The target is the rubredoxin-type Fe(Cys)4 protein from Desulfocurvibacter africanus.

Target sequence: MTEKTSENMRQALADTSLEAARNSVLAKLAQKSERPNAARLLKALALADEAQARRILALARGKLGGLDDGLRDLAQRKAQEDALRLKQEQALAEGRATEAALFGQILQAGRSHAELLTDPDKSPPVLFVCQICGYLIHTEAPENCPVCQAVRERFDKVE

Starting minibinder sequence: SLLEELEKIAQELKEAGSSADWFLVKQAIDGQISGEALAKAIRNDAKKDPEFKKLLDRFLEIHERYRKEQQ

Modelled complex:
């Protein structure tokens, strides 16, 4: 790829990934606004954006490493807390309480991810994920999320 | 105990402030952030609400003593 094309691929990956998240949020807003046709369209657009991001990522990396390489890389990224700690410290210093709490919650939820990534093949057969902060737990959804206090019904079961 | 006092004040701050404020207060109790960092982070809420400020000031005083006990 040319130098310009390499920049364009990186930018397109970032753009499609952001659009997927944005359209997922808009789909939820459309559902709450009782606009089911718009909500369905926005869900489909989020899926389309995800498909585009996956294709860009696969091409930009050349051939993908094996699953073991991907799991090892993910475990390493989840174990690195310094960047989130710095972001939280900066938000605290700026008086940005909401953003500081968000960074702290992402960090605490990430610890629950890292724990299971130590041995992914021994992960329990059922997992529960908090819709609000991403806290990950097995066995049963708690009455309240220990990170963000979301009620049990805010947990998504993954089996 | 000092921890029991901190937890009582944290509950009062939860009712007076935001869920973000409460999360940060709990982090301070757990030692994840300092009392100084907490005070800086939520100073705007304290500035707008004198009762919240009184609770925060009391929390910070007790928190300093609590953290010294943990050292």
């Amino acid at each position: 790829m040319t130098e310009k094309t390499s920049e364009n691929m990186r930018q397109a990956l970032a753009d499609t990934s952001l659009e997927a998240a944005r359209n997922s949020v808009l789909a939820k807003l459309a559902q709450k606004s009782e606009r089911p046709n718009a909500a369905r369209l926005l869900k489909a657009l989020a899926l389309a954006d995800e498909a585009q991001a996956r294709r860009i990522l696969a091409l930009a990396r050349g051939k993908l490493g094996g699953l073991d390489d991907g799991l090892r890389d993910l475990a390493q990224r989840k174990a690195q807390e310094d960047a989130l700690r710095l972001k939280q410290e900066q938000a605290l210093a700026e008086g940005r309480a909401t953003e500081a709490a968000l960074f702290g919650q992402i960090l605490q939820a990430g610890r629950s991810h890292a724990e299971l990534l130590t041995d992914p093949d021994k992960s329990p057969p059922v997992l529960f994920v908090c819709q609000i902060c991403g806290y990950l737990i097995h066995t049963e959804a708690p009455e309240n999320c220990p990170v963000c206090q979301a009620v049990r019904e805010r947990f998504d079961k993954v089996e | 105990s000092l921890l029991e006092e901190l937890e009582k004040i944290a509950q009062e701050l939860k009712e007076a402030g935001s869920s973000a404020d409460w999360f940060l207060v709990k982090q301070a109790i757990d030692g994840q952030i300092s009392g100084e960092a907490l005070a800086k982070a939520i100073r705007n809420d304290a500035k707008k609400d004198p009762e919240f400020k009184k609770l925060l000031d009391r929390f910070l005083e007790i928190h300093e003593r609590y953290r010294k006990e943990q050292q």

All the structures and effects described here are computational predictions rather than measurements.

Evaluating the binder mutation Leu24Phe suggests far poorer predicted binding than in the starting design. Leu24, in the binder's second helix, rests against target Leu92, Ala97, Ala100 and Ala101, whereas the mutant cannot be placed reliably on the target. An aromatic ring is probably too bulky for this nonpolar patch. The starting design remains the running best.

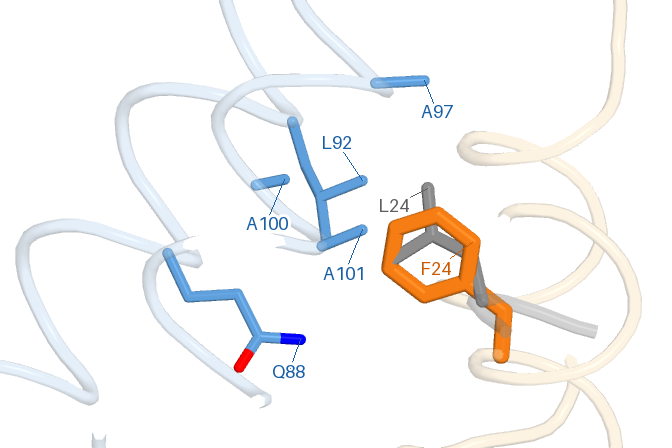
Leu24Phe is shown with the old side chain in gray, the new one in orange, and target Gln88, Leu92, Ala97, Ala100 and Ala101 in blue. Each close-up shows one of several predicted models, with close polar atoms joined by dashes; the text goes by what most predictions agree on, which may be fewer bonds.

The modeled complex suggests that Arg43Lys leaves binding about the same as in the running best. Arg43, in the binder's third helix, only grazes target Ala93, Glu94 and Gly95. Lysine keeps the charge but makes no lasting contact, so little seems to be at stake, and the mutation is not kept.

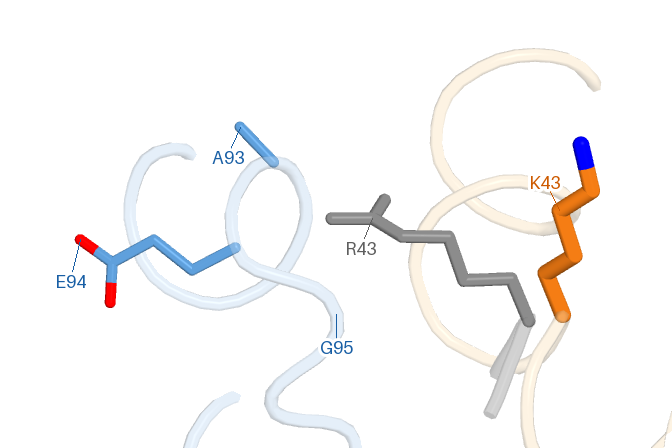
Arg43Lys is shown beside target Ala93, Glu94 and Gly95.

In the Ile42Ala/Arg43Lys mutant, predicted binding is about as strong as in the running best. Binder Ile42, also in the third helix, just brushes target Ala97, and neither replacement holds a contact. Both original side chains appear marginal to the interface, and the running best stands.

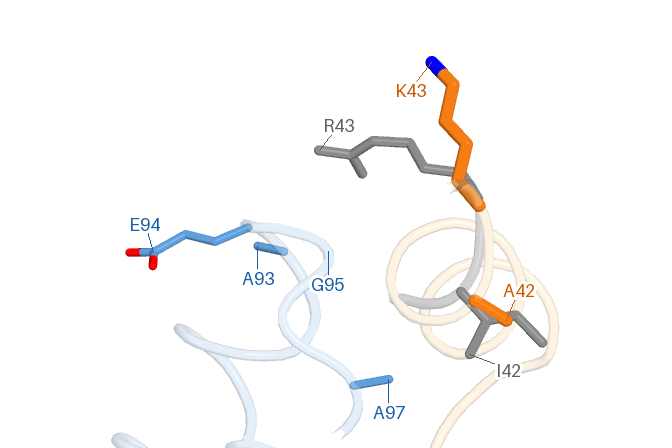
Ile42Ala/Arg43Lys is shown with target Ala93, Glu94, Gly95 and Ala97.

Evaluating Phe23Val/Gln32Lys suggests much poorer computed binding. From the binder's second helix, Phe23 lies across target Ala101, Gly104, Gln105, Gln108 and Val147, while binder Gln32, in a loop, scarcely reaches target Arg111. The mutant has no dependable placement and is dropped. Valine probably cannot cover the surface that the ring does, although the two mutations are not tested separately.

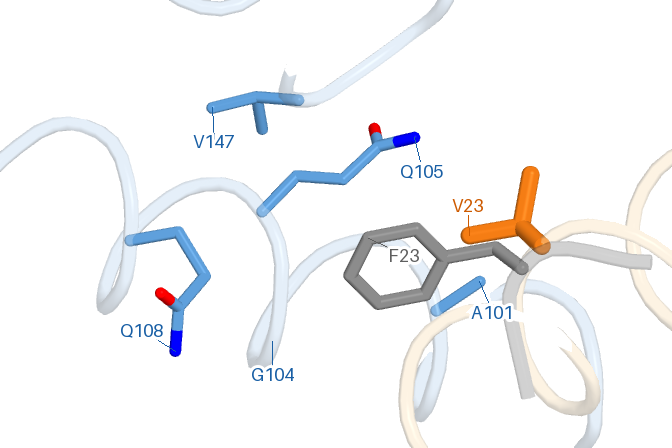
Phe23Val is shown with target Ala101, Gly104, Gln105, Gln108 and Val147.

The modeled complex suggests that Ala20Gly loosens binding relative to the running best. Ala20, in the binder's second helix, lightly touches target Ala97, Thr98 and Ala101, and with glycine the bound arrangement becomes uncertain. Glycine removes a methyl group and tends to destabilize helices, either of which could matter. Alanine stays.

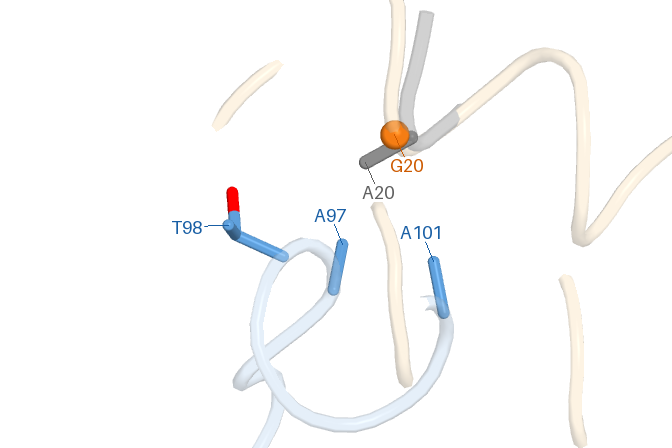
Ala20Gly is shown near target Ala97, Thr98 and Ala101.

In the Trp22Thr mutant, binding is expected to roughly match the running best. Trp22, in the binder's second helix, leans on target Gln149, while threonine finds no steady partner. This contact therefore seems dispensable despite the size of the ring. The mutation is not adopted.

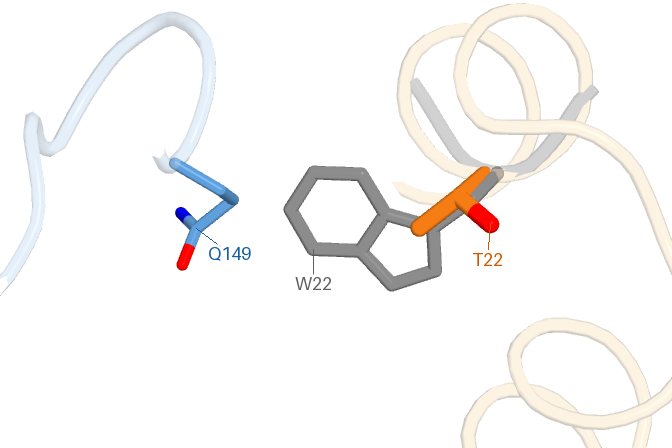
Trp22Thr is shown beside target Gln149.

Evaluating Ala37Phe/Ala41Glu suggests far weaker predicted binding. Both alanines lie in the binder's third helix and sit against target Leu92, and the mutant finds no convincing position. Their small size probably lets the helix approach closely, which a ring or a partly buried charge could prevent. Either mutation may be responsible, and both are discarded.

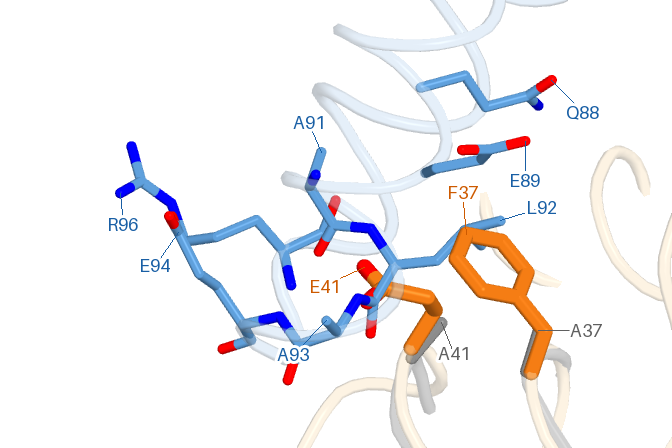
Ala37Phe/Ala41Glu is laid onto the earlier design's pose, with target Leu92 and neighbors including Gln88, Ala93 and Arg96.

The modeled complex suggests that Leu24Ile weakens binding relative to the running best. Leucine's fit against target Leu92, Ala97, Ala100 and Ala101 gives way to an uncertain placement. Isoleucine has the same size but branches nearer the backbone, so shape appears to matter as well as hydrophobicity. Leucine is retained.

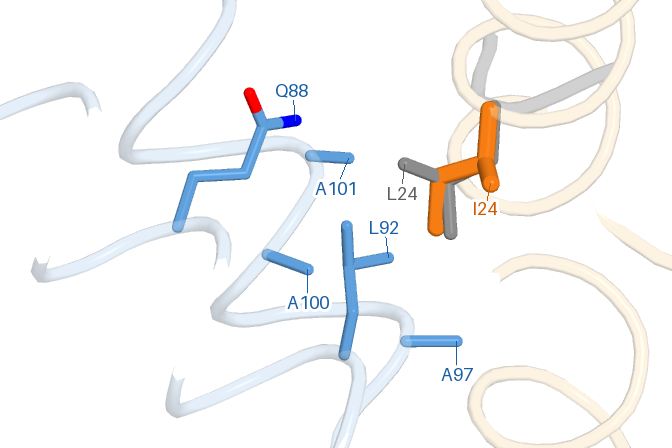
Leu24Ile is shown with target Gln88, Leu92, Ala97, Ala100 and Ala101.

In the Gln27Ile mutant, computed binding is weaker than in the running best. Gln27, in the binder's second helix, forms a hydrogen bond with target Gln88, and the mutant cannot be positioned with confidence. Isoleucine's side chain cannot make that bond, which plausibly explains the loss. Glutamine stays.

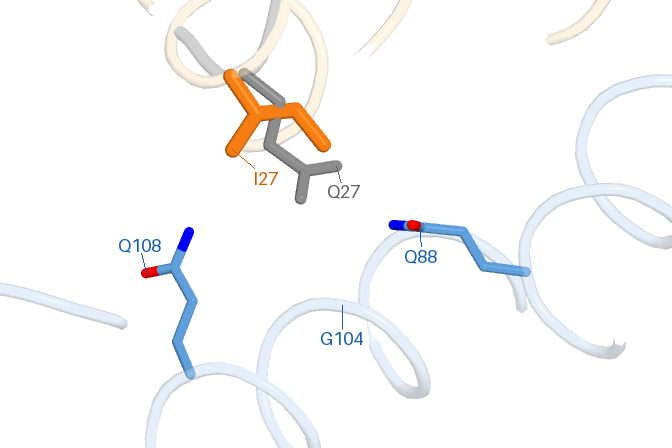
Gln27Ile is shown with target Gln88, Gly104 and Gln108.

Evaluating Asp21His/Ile42Ser suggests far better predicted binding, and this mutant becomes the running best. In the binder's second helix, Asp21 only skims target Ala97, whereas histidine settles against it. Binder Ser42 gives up isoleucine's faint contact with the same alanine, and binder Arg43 gains a hydrogen bond to the backbone of target Ala93. A largely neutral ring may suit the methyl group of target Ala97 better than a carboxylate does, but neither mutation can be credited alone.

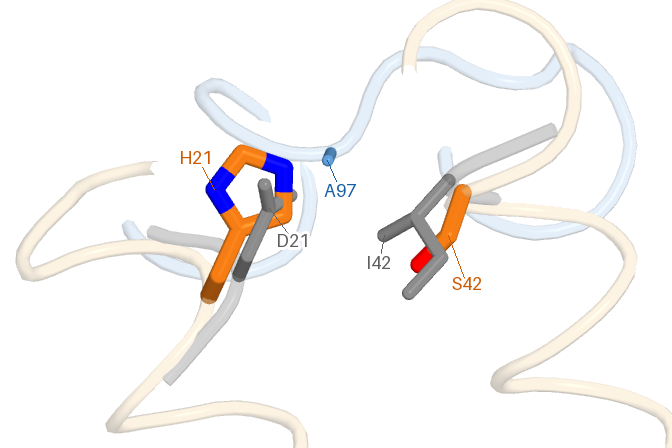
Asp21His/Ile42Ser is shown with target Ala97.

The modeled complex suggests that adding Asp30Gln to the new running best makes little difference to binding. Neither side chain at this second-helix position steadily contacts the target, which may be why removing the charge has so little effect. It is not carried forward.

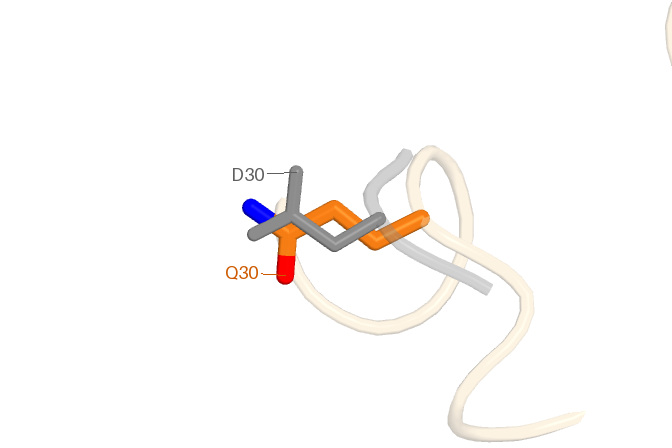
Asp30Gln is shown with no target residue close enough to draw.

In the Phe23Trp mutant, predicted binding is much weaker than in the running best. Tryptophan keeps the packing with target Ala101, Gly104 and Gln105, adds target Gln108, and trades packing against target Val147 for a hydrogen bond to its backbone. These contacts do not explain the loss, though the larger ring may strain the fit. Phenylalanine stays.

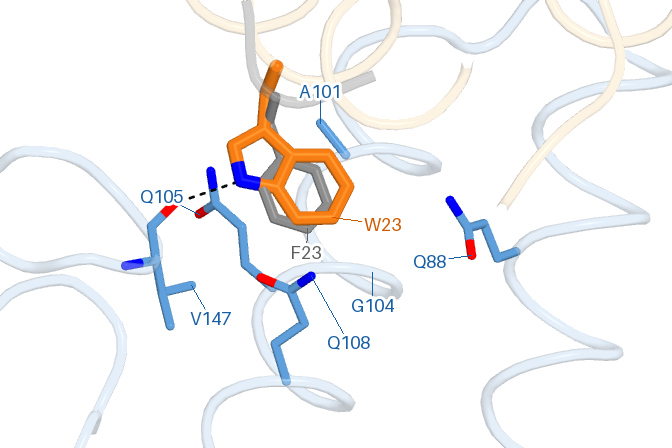
Phe23Trp is shown with target Gln88, Ala101, Gly104, Gln105, Gln108 and Val147.

Evaluating Arg43Lys on the current running best suggests that computed binding is essentially unchanged. Arginine now donates a hydrogen bond to the backbone of target Ala93, and lysine loses it without finding another contact. That bond is thus unlikely to be the main source of the gain from Asp21His/Ile42Ser. Arginine is retained.

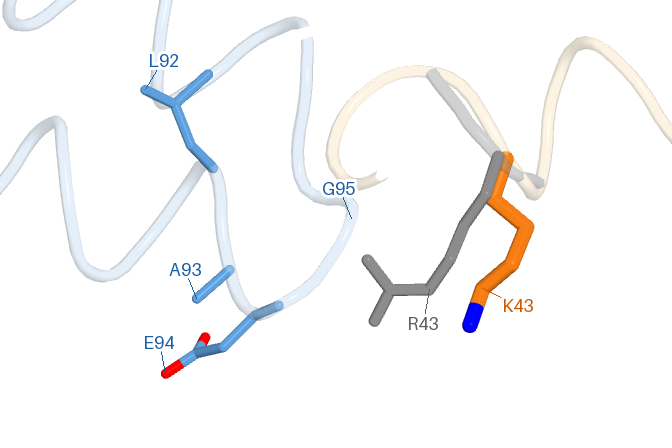
Arg43Lys is shown with target Leu92, Ala93, Glu94 and Gly95.

The modeled complex suggests that Leu24Phe/Asp45Asn greatly loosens binding. Binder Leu24 still fills the patch formed by target Leu92, Ala97, Ala100 and Ala101, while Asp45, in the binder's third helix, hardly meets target Ala97. The mutant lacks a reliable placement and is set aside. Since Leu24Phe alone is damaging in the starting design, it is the likelier cause.

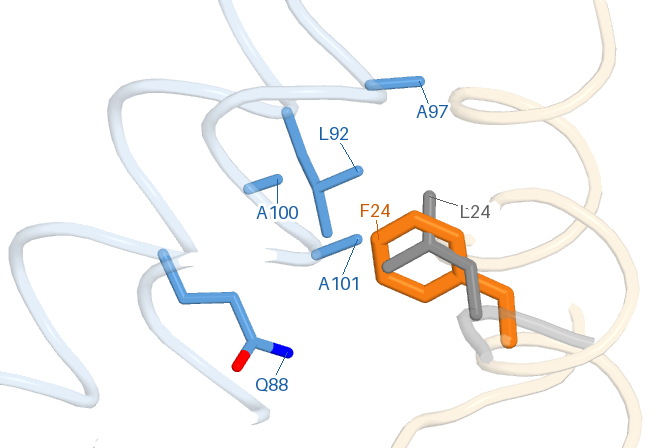
Leu24Phe is shown among target Gln88, Leu92, Ala97, Ala100 and Ala101.

In the Gln32Glu mutant, binding is predicted to be stronger than in the running best. Glutamine in this binder loop only grazes target Arg111, but glutamate forms salt bridges with both target Arg85 and Arg111. The two side chains are nearly the same shape, so the gain most likely comes from complementary charge. This mutant becomes the running best.

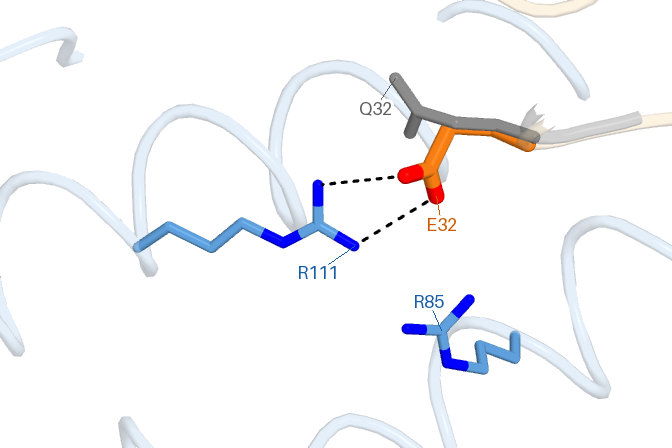
Gln32Glu is shown with target Arg85 and Arg111.

Evaluating Phe23Tyr/Ala41Leu suggests much poorer predicted binding. Binder Phe23 covers target Ala101, Gly104, Gln105 and Val147, while binder Ala41 both touches target Leu92 and shares a backbone-to-backbone hydrogen bond with it. No trustworthy arrangement emerges for the mutant, which is dropped. The added hydroxyl may be hard to bury, or leucine may push the backbones apart, but the effects cannot be separated.

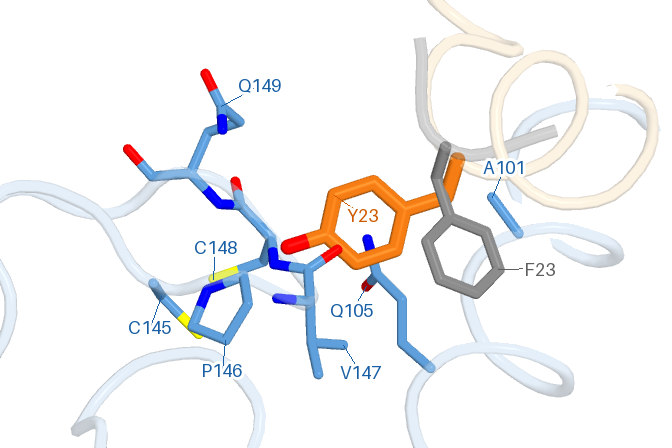
Phe23Tyr is laid onto the earlier design's pose, with target Ala101, Gln105 and Cys145 through Gln149.

The modeled complex suggests that Phe23Trp, now alongside binder Glu32, sharply weakens binding. Tryptophan preserves the contacts with target Ala101, Gly104, Gln105 and Val147 and also reaches target Gln108. Again the contacts offer no explanation, and they show that touching more residues need not mean a better fit. The running best stands.

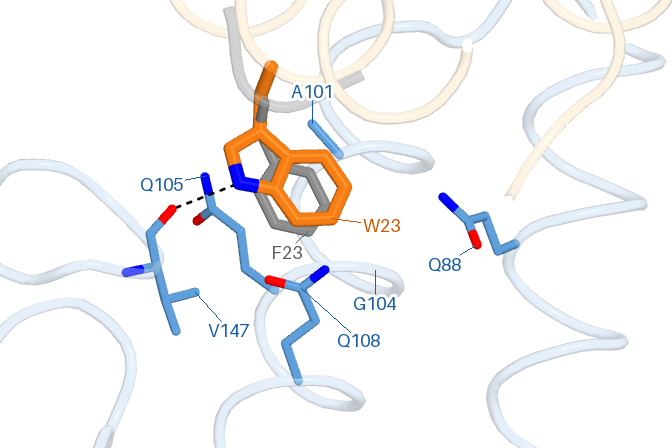
Phe23Trp is shown with target Ala101, Gly104, Gln105, Gln108 and Val147.

In the Val25Ala mutant, computed binding is stronger than in the running best, and the mutation is kept. Neither residue at this second-helix position holds a target contact, so the effect appears indirect. Elsewhere, binder Gln11 gains a hydrogen bond to target Gln149, binder Trp22 meets target Cys148, and binder Ala41 meets target Ala97. A smaller side chain may let the binder's helices settle into a more complementary arrangement.

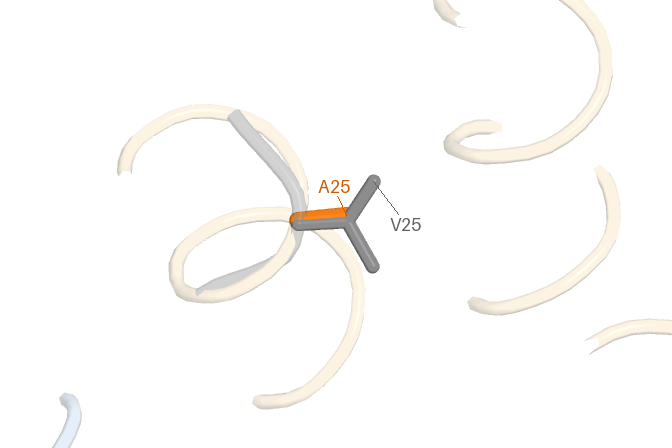
Val25Ala is shown with no target residue near enough to draw.

Evaluating Leu24Val suggests far poorer predicted binding than in the running best. Valine keeps target Ala101 but loses target Leu92, Ala97 and Ala100. Binder Ala20 gains packing against target Thr98, while binder Trp22 loses target Cys148. Valine is probably too short to span the patch, and leucine stays.

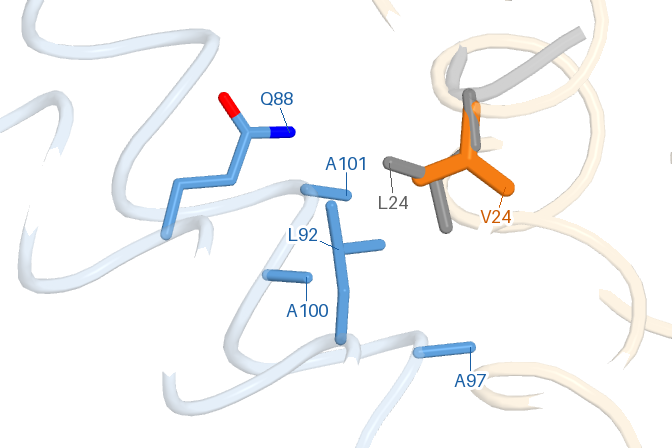
Leu24Val is shown with target Gln88, Leu92, Ala97, Ala100 and Ala101.

The best design overall is Asp21His/Val25Ala/Gln32Glu/Ile42Ser. It is predicted to bind far better than the starting design, and its interface is modeled with confidence.

Final sequence: SLLEELEKIAQELKEAGSSAHWFLAKQAIDGEISGEALAKASRNDAKKDPEFKKLLDRFLEIHERYRKEQQ

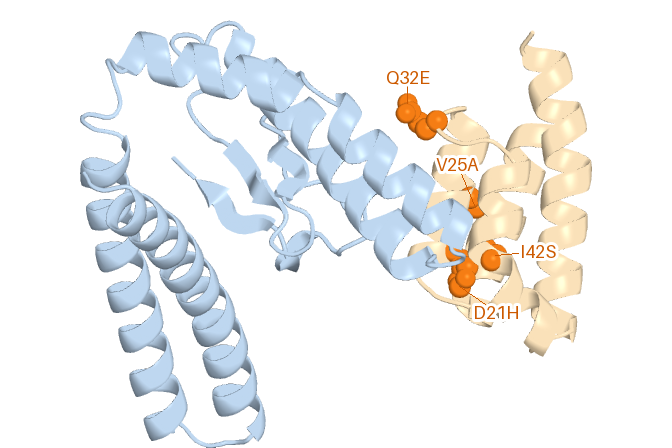
The final complex is shown with the target in pale blue, the binder in pale orange, and the side chains that differ from the start as orange spheres.

Against this target, the predictions favor a closely fitted nonpolar center. Binder position 24 prefers leucine against target Leu92, Ala97, Ala100 and Ala101, over larger, smaller or differently branched alternatives. Position 23 prefers phenylalanine against the surface around target Gly104 and Val147: tryptophan fares poorly, as do double mutants containing valine or tyrosine. Alanine is favored over glycine at binder position 20, and binder positions 37 and 41 seem best kept small beside target Leu92, though that evidence comes only from double mutants.

Around this center, the predictions favor matched polar partners, with binder Gln27 facing target Gln88 and binder Glu32 pairing with target Arg85 and Arg111. They also favor binder His21 together with Ser42, and alanine at position 25. In the final model, binder Gln11 and Lys14 hydrogen-bond to target Gln149, although neither is tested by mutation. Binder Trp22 lies against target Val147, Cys148 and Gln149, and binder Arg43 bonds to the backbone of target Ala93, but both tolerate replacement in earlier designs. The changes to avoid are those that reshape the nonpolar center, crowd target Leu92 or remove the hydrogen bond to target Gln88.